A minibinder for bacterial ribosomal protein bS6

The site on the bacterial small ribosomal subunit protein bS6 poses a mixed chemical problem. Its strands and an adjoining loop expose aliphatic and aromatic side chains among charged residues and backbone polar groups. A binder has to cover nonpolar surface while compensating for any polar group it takes out of water.

Target sequence: MMKNYENLLILDPGLGEEEVNKEIAGIAETVSKYKGKVETTNIWGKRVFAYPIKEKNEGFYVLLGMKLLPESIGKIKKELDLKSKILRYSILNKD

Starting design, a helical minibinder of 86 residues: MPYKVTLEEAENFLRELMSAVKKGDFSQKTVKKMFKKLLELQMPVPEEELKEYKKMQPNGENFIGALTDAAMGAITLIEEALEAEQ

Folding the sequences together gives this model.
């Protein structure tokens, strides 16, 4: 049964707009591989950290609305962990 | 699991931060409320990070971003602790 999730991501601040869109497309491709769908994209933009993440003092914040199979979450997380441009992410159930 | 805050509580805190961002609410009132709540929940944030948050100038947008990052980090720590008990 597909459920609604939000995926909040912090991306490498060195990415330009086109590179951010490319990363989002790659995440959407990963989600689709496991039968899910990215339904909304909200780019919050660049924000400064209080404490460095991977030696970066800022990050690019993106919020994705997604429909996912609950059993696919673990596999999606494992694939996101391999993406070097994602500094941090959280996937939260929205239902 | 060594933390008093539950995964659900930490995730709800993050949802509240996300709601503030969606509304564009970066007011000092909201910033102070959210920081107080982070402390009351005993979110697992390293002590040196907490000291840095207290030193931050009151730029609401940057501070909400910092709290969001802290919440995401805390959730990761809680998840790792729960997984280690599996």
């Amino acid at each position: 049964m597909m459920k609604n999730y939000e995926n909040l991501l912090i991306l490498d601040p060195g990415l330009g707009e086109e590179e951010v869109n490319k990363e989002i497309a790659g995440i959407a491709e990963t989600v689709s591989k496991y039968k899910g769908k990215v339904e909304t994209t909200n780019i919050w933009g660049k924000r400064v950290f209080a404490y460095p993440i991977k030696e970066k003092n800022e990050g690019f914040y993106v919020l994705l609305g997604m429909k996912l199979l609950p059993e696919s979450i673990g596999k999606i997380k494992k694939e996101l962990d391999l993406k070097s441009k994602i500094l941090r992410y959280s996937i939260l159930n929205k239902d | 699991m060594p933390y008093k805050v539950t995964l659900e509580e930490a995730e709800n805190f993050l949802r509240e931060l996300m709601s503030a961002v969606k509304k564009g609410d970066f007011s000092q009132k909201t910033v102070k409320k959210m920081f107080k709540k982070l402390l009351e929940l005993q979110m697992p944030v390293p002590e040196e990070e907490l000291k840095e948050y207290k030193k931050m100038q009151p730029n609401g947008e940057n501070f909400i971003g910092a709290l969001t990052d802290a919440a995401m980090g805390a959730i990761t720590l809680i998840e790792e602790a729960l997984e280690a008990e599996q």

All structures and binding changes here are computed by a structure prediction model, not measured. Each mutant is made from, and compared with, the best design so far, called the incumbent.

Binder Glu11, in the first helix, rests against target Leu92. What does p.Glu11Tyr do?

Result: The mutant is expected to be a far weaker binder. Tyrosine still meets Leu92, but the binder shifts, and its third helix loses contacts with target Ala50 and Tyr51 while others form nearby. The large ring probably cannot fit the original arrangement.

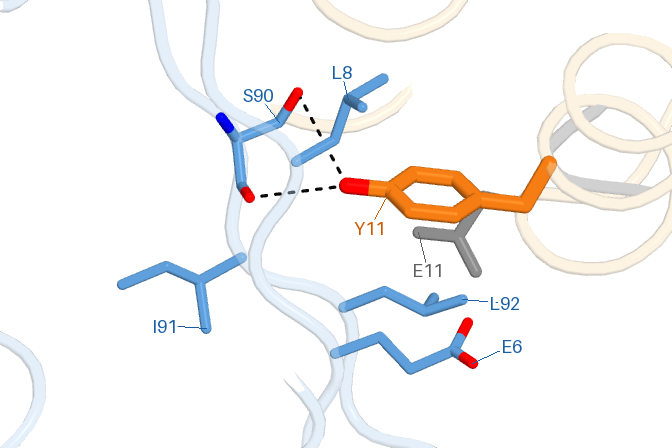
Substitution p.Glu11Tyr near target Glu6, Leu8 and Leu92, with the old binder laid onto the new pose, the old side chain gray, the new one orange and target residues blue. Only one of the repeated predictions is pictured each time, with dashes for its possible hydrogen bonds; a bond that most other predictions lack is treated as absent in the text.

Binder Glu61, in the fourth helix, forms a salt bridge with target Arg47. How does p.Glu61Tyr fare?

Result: It comes out behind in the prediction. Tyrosine lies against Arg47 and hydrogen-bonds to it, which apparently does not replace the pairing of opposite charges.

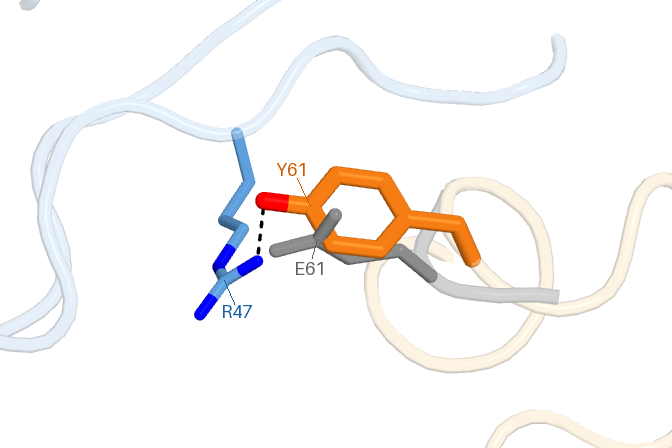
Substitution p.Glu61Tyr beside target Arg47.

Binder Glu52, in the third helix, only grazes target Ala50 and Tyr51. What follows from p.Glu52Ser?

Result: This mutant is expected to be a stronger binder and becomes the incumbent. Serine sits against Ala50 and hydrogen-bonds to its backbone. A short side chain seems to place its polar group at a suitable distance from this loop.

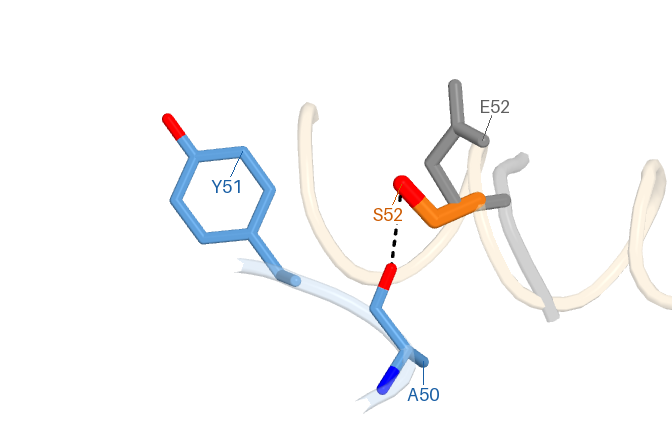
Substitution p.Glu52Ser with target Ala50 and Tyr51.

Binder Met72, in the fourth helix, nestles among target Leu8, Ile10, Arg88, Tyr89 and Ser90. What is the effect of p.Met72Thr?

Result: The prediction puts it far behind. Threonine keeps only Arg88 and Tyr89, although binder Leu14 now touches target Leu8. It is probably too short to cover the nonpolar patch that methionine reaches.

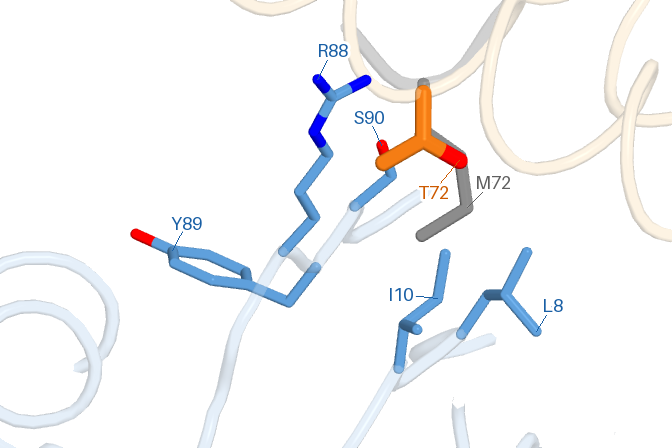
Substitution p.Met72Thr among target Leu8, Ile10, Arg88, Tyr89 and Ser90.

What if p.Met72Glu replaces that same methionine, next to target Arg88, with an acid?

Result: A far weaker binder is expected, and the model finds no reliable arrangement for the complex. Burying a charge against target Leu8 and Ile10 is a plausible cause.

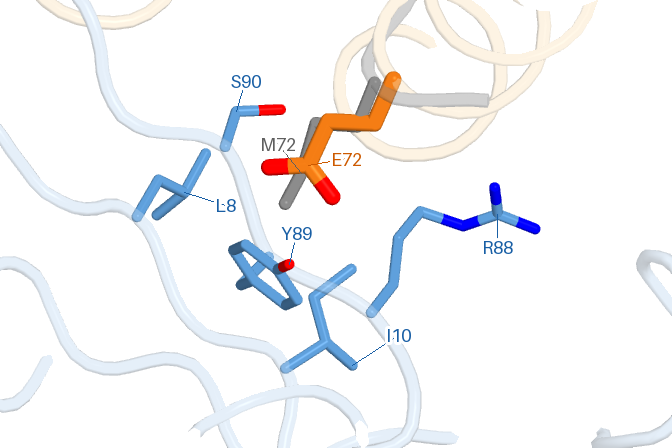
Substitution p.Met72Glu with target Leu8, Ile10 and Arg88.

Binder Glu49, in the third helix, leans on target Tyr51. How does p.Glu49Asp compare?

Result: It comes out about level in the prediction and is not kept. Aspartate leaves Tyr51 and merely brushes target Ile53 and Lys54, while binder Asn62 gains a hydrogen bond to the backbone of target Val48. The changes may offset each other.

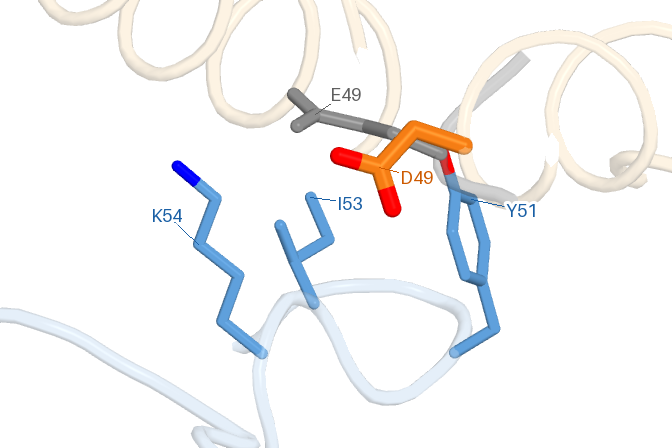
Substitution p.Glu49Asp with target Tyr51, Ile53 and Lys54.

Back where binder Glu11 meets target Leu92, what does p.Glu11Ile bring?

Result: The mutant falls far behind in the prediction. Isoleucine still touches Leu92, and binder Arg15 gains a salt bridge with target Glu6, so the contacts do not explain the loss. Branching close to the backbone may suit this helical position poorly.

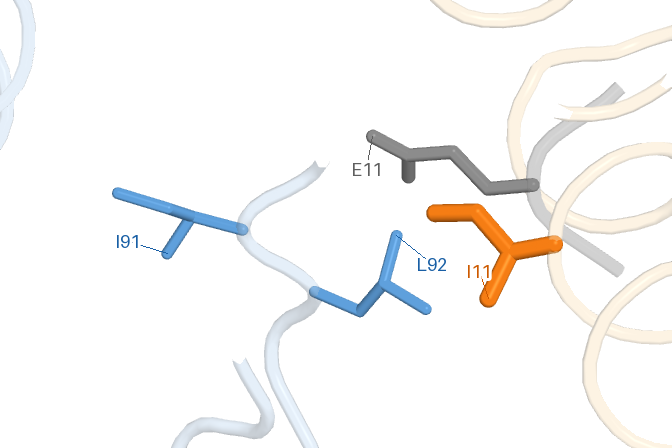
Substitution p.Glu11Ile beside target Ile91 and Leu92.

Binder Glu61 is still paired with target Arg47. What happens with p.Glu61Phe?

Result: It is expected to be a weaker binder. The ring contacts Arg47 without a salt bridge, and binder Met18 loses touch with target Leu92. Both aromatic substitutions suggest that the negative charge is useful here.

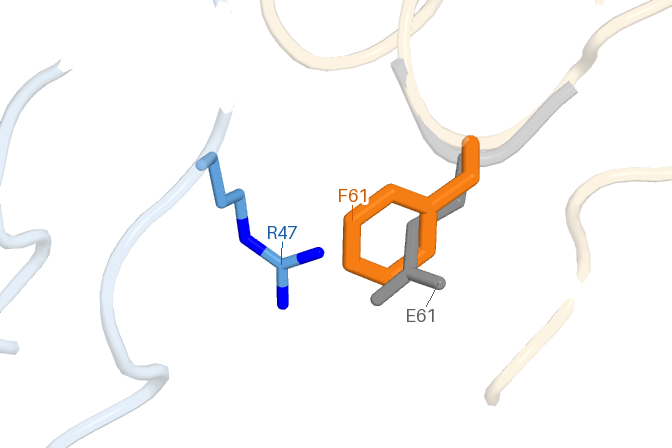
Substitution p.Glu61Phe next to target Arg47.

Binder Leu14, in the first helix, also lies against target Leu92. Where does p.Leu14Ile land?

Result: It lands far behind in the prediction, with no dependable placement on the target. Since the two residues are isomers, the likely cause is shape: moving the branch toward the backbone could disturb the helix or its fit.

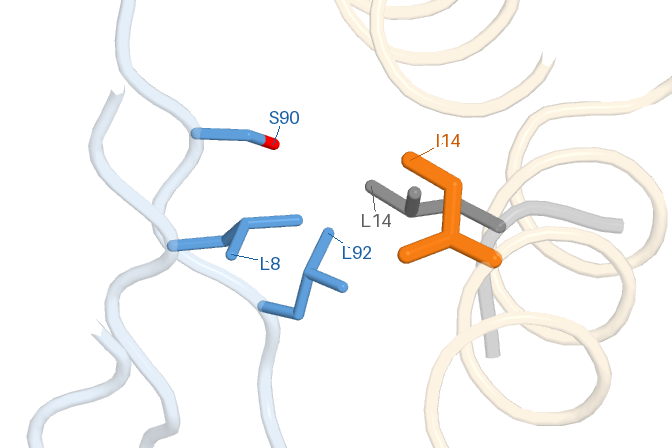
Substitution p.Leu14Ile with target Leu8, Ser90 and Leu92.

Binder Arg15, next along that helix, hydrogen-bonds to the backbone of target Asn93. What comes of p.Arg15Phe?

Result: A weaker binder is expected. Phenylalanine spreads over target Leu92, Asn93 and Lys94 but cannot donate the hydrogen bond, which appears to be worth more than the added contact.

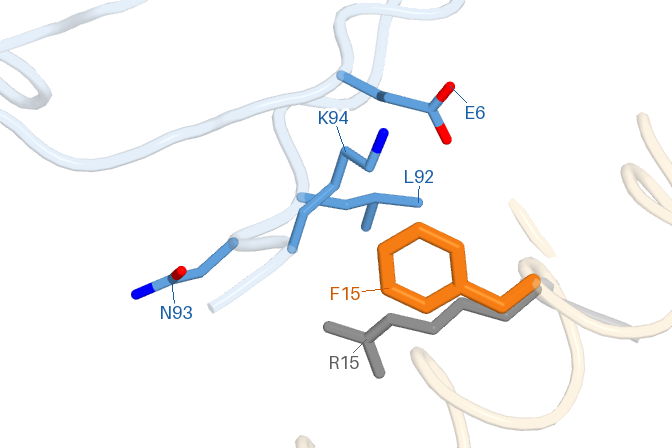
Substitution p.Arg15Phe near target Leu92, Asn93 and Lys94.

Binder Met72 spans target Leu8, Ile10 and the strand from Arg88 to Ser90. How does p.Met72Trp do?

Result: It comes out far behind in the prediction, and the model cannot settle on a bound pose. The rigid indole is probably too bulky for a space that flexible methionine fits.

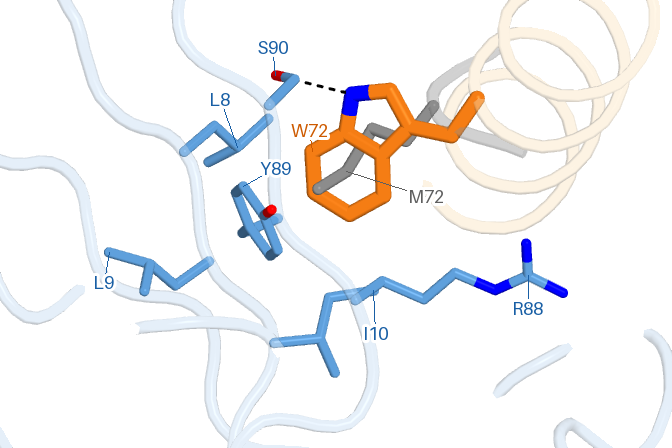
Substitution p.Met72Trp among target Leu8, Ile10, Arg88 and Tyr89.

Binder Phe26 sits in a loop and makes no consistent contact with the target. What does p.Phe26Tyr change?

Result: The mutant comes out ahead in the prediction, so Tyr26 joins Ser52 in the incumbent. Tyrosine just reaches target Arg47, and binder Asn62 gains a hydrogen bond to the backbone of target Val48. That bond also appears with p.Glu49Asp, without a net gain, so the contacts offer only a partial explanation.

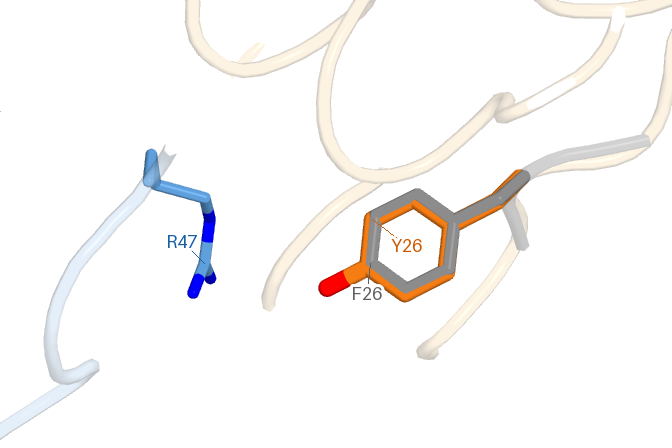
Substitution p.Phe26Tyr with target Arg47.

Binder Ile75, in the fourth helix, has no regular partner on the target. What is the outcome of p.Ile75Thr?

Result: It is expected to be a far weaker binder. Threonine has no regular partner either, so interface contacts give no reason. Isoleucine may support the binder's own fold, which a smaller, polar residue could loosen.

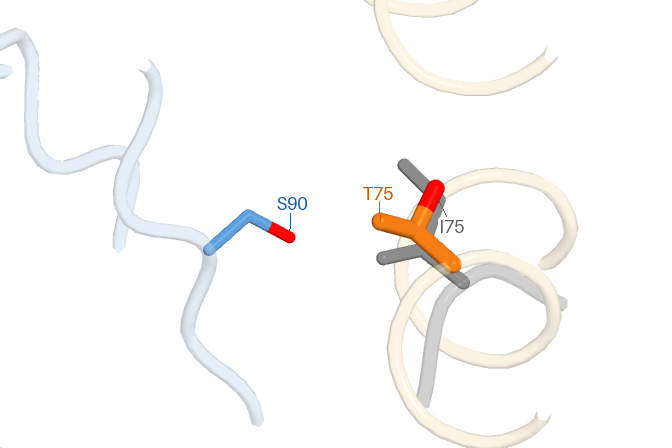
Substitution p.Ile75Thr with target Ser90.

Binder Lys22, in the first helix, makes a salt bridge with target Glu6. How does p.Lys22Asn turn out?

Result: The prediction places it behind. Asparagine makes no lasting target contact, although binder Ser52 and Tyr53 settle against target Ala50. The lost bridge may contribute, as may asparagine's low preference for helices.

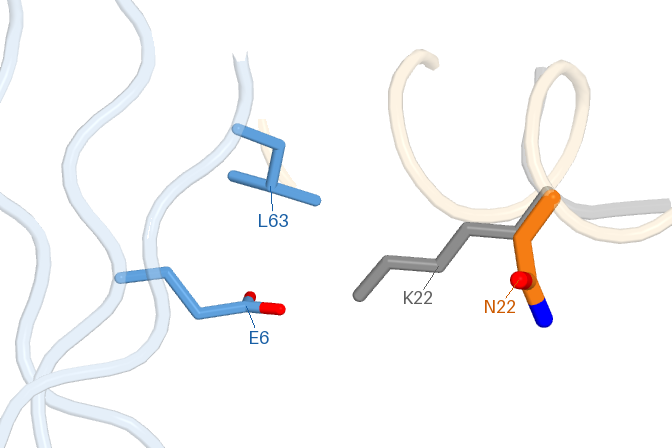
Substitution p.Lys22Asn with target Glu6 and Leu63.

Binder Asp69, in the fourth helix, touches target Ile10 and forms a salt bridge with target Arg88. What does p.Asp69Ala do?

Result: This mutant is expected to be a far stronger binder and becomes the incumbent. Alanine meets target Phe49, and its backbone hydrogen-bonds to Arg88. Binder Ser52 and Tyr53 engage target Ala50, while binder Met18 leaves target Leu92. Stripping water from aspartate in such nonpolar surroundings probably costs more than its salt bridge repays.

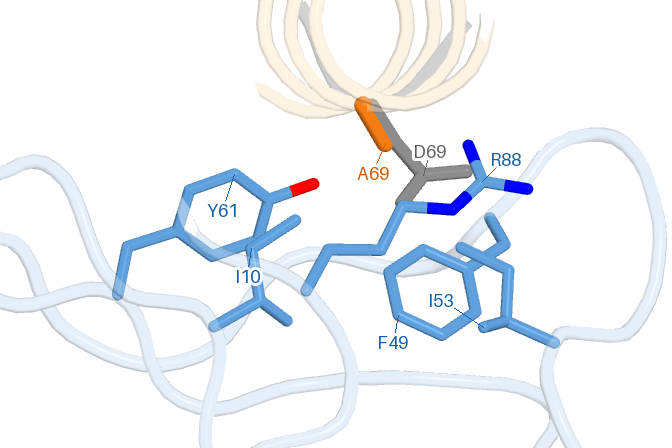
Substitution p.Asp69Ala among target Ile10, Phe49, Ile53, Tyr61 and Arg88.

In this incumbent, binder Lys22 still pairs with target Glu6. What about p.Lys22His?

Result: Predicted binding is about unchanged, and lysine stays. Histidine has no stable target contact, and binder Glu61 no longer lies as closely against target Arg47. The bridge to Glu6 thus seems dispensable, at least in this background.

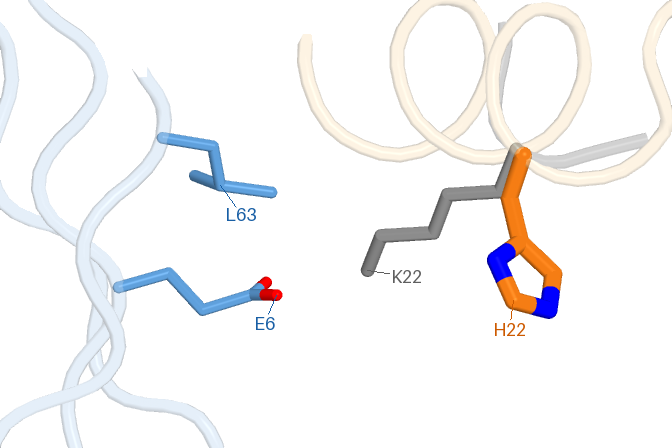
Substitution p.Lys22His with target Glu6 and Leu63.

Binder Glu11 continues to rest on target Leu92. How does p.Glu11Ala compare?

Result: It comes out roughly even in the prediction and is not adopted. Alanine hardly reaches Leu92, which suggests that glutamate contributes little and that tyrosine and isoleucine suffer from their shapes.

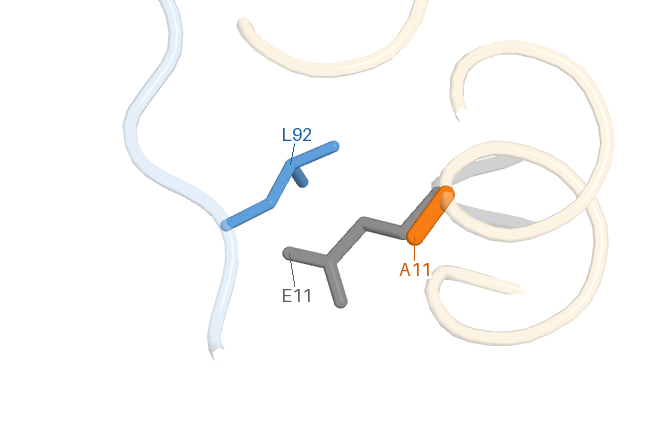
Substitution p.Glu11Ala beside target Leu92.

The best design overall carries p.Glu52Ser/p.Phe26Tyr/p.Asp69Ala. It has a confidently modelled interface and is expected to be a far stronger binder than the start.

Final sequence: MPYKVTLEEAENFLRELMSAVKKGDYSQKTVKKMFKKLLELQMPVPEEELKSYKKMQPNGENFIGALTAAAMGAITLIEEALEAEQ

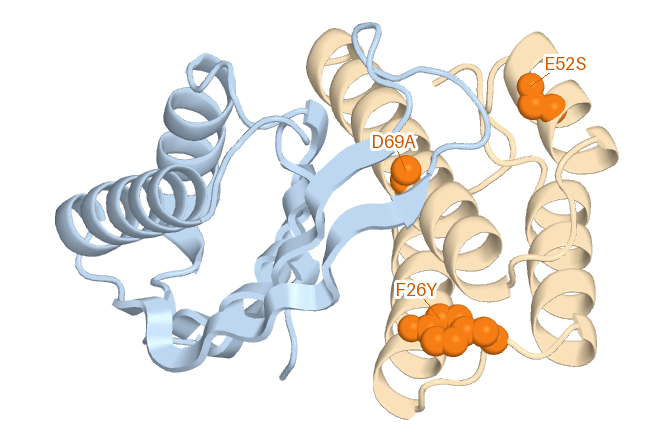
The whole final complex, with the target pale blue, the binder pale orange and the side chains that differ from the start as orange spheres.

The predictions favor a binder with a closely fitted nonpolar center. Binder Met72 covers target Leu8 and Ile10, where shorter, charged and bulkier replacements all fall far behind. Nearby, binder position 69 does much better with a small nonpolar side chain than with an acid. In the first helix, binder Leu14 suits target Leu92, while binder Met18 and Val21, neither of them varied, cover target Trp44.

Around that center, the predictions favor specific polar partners: binder Ser52 and Arg15 for the backbones of target Ala50 and Asn93, respectively, and binder Glu61 for target Arg47. They also prefer binder Tyr26 and Ile75, despite little direct contact. Binder position 49 tolerates either acid, and position 22 accepts lysine or histidine. The binder residues to avoid are bulky or branched ones at 11, isoleucine at 14, aromatic rings in place of the polar partners at 15 and 61, asparagine at 22, threonine at 75, and negative charge against the target's nonpolar patch.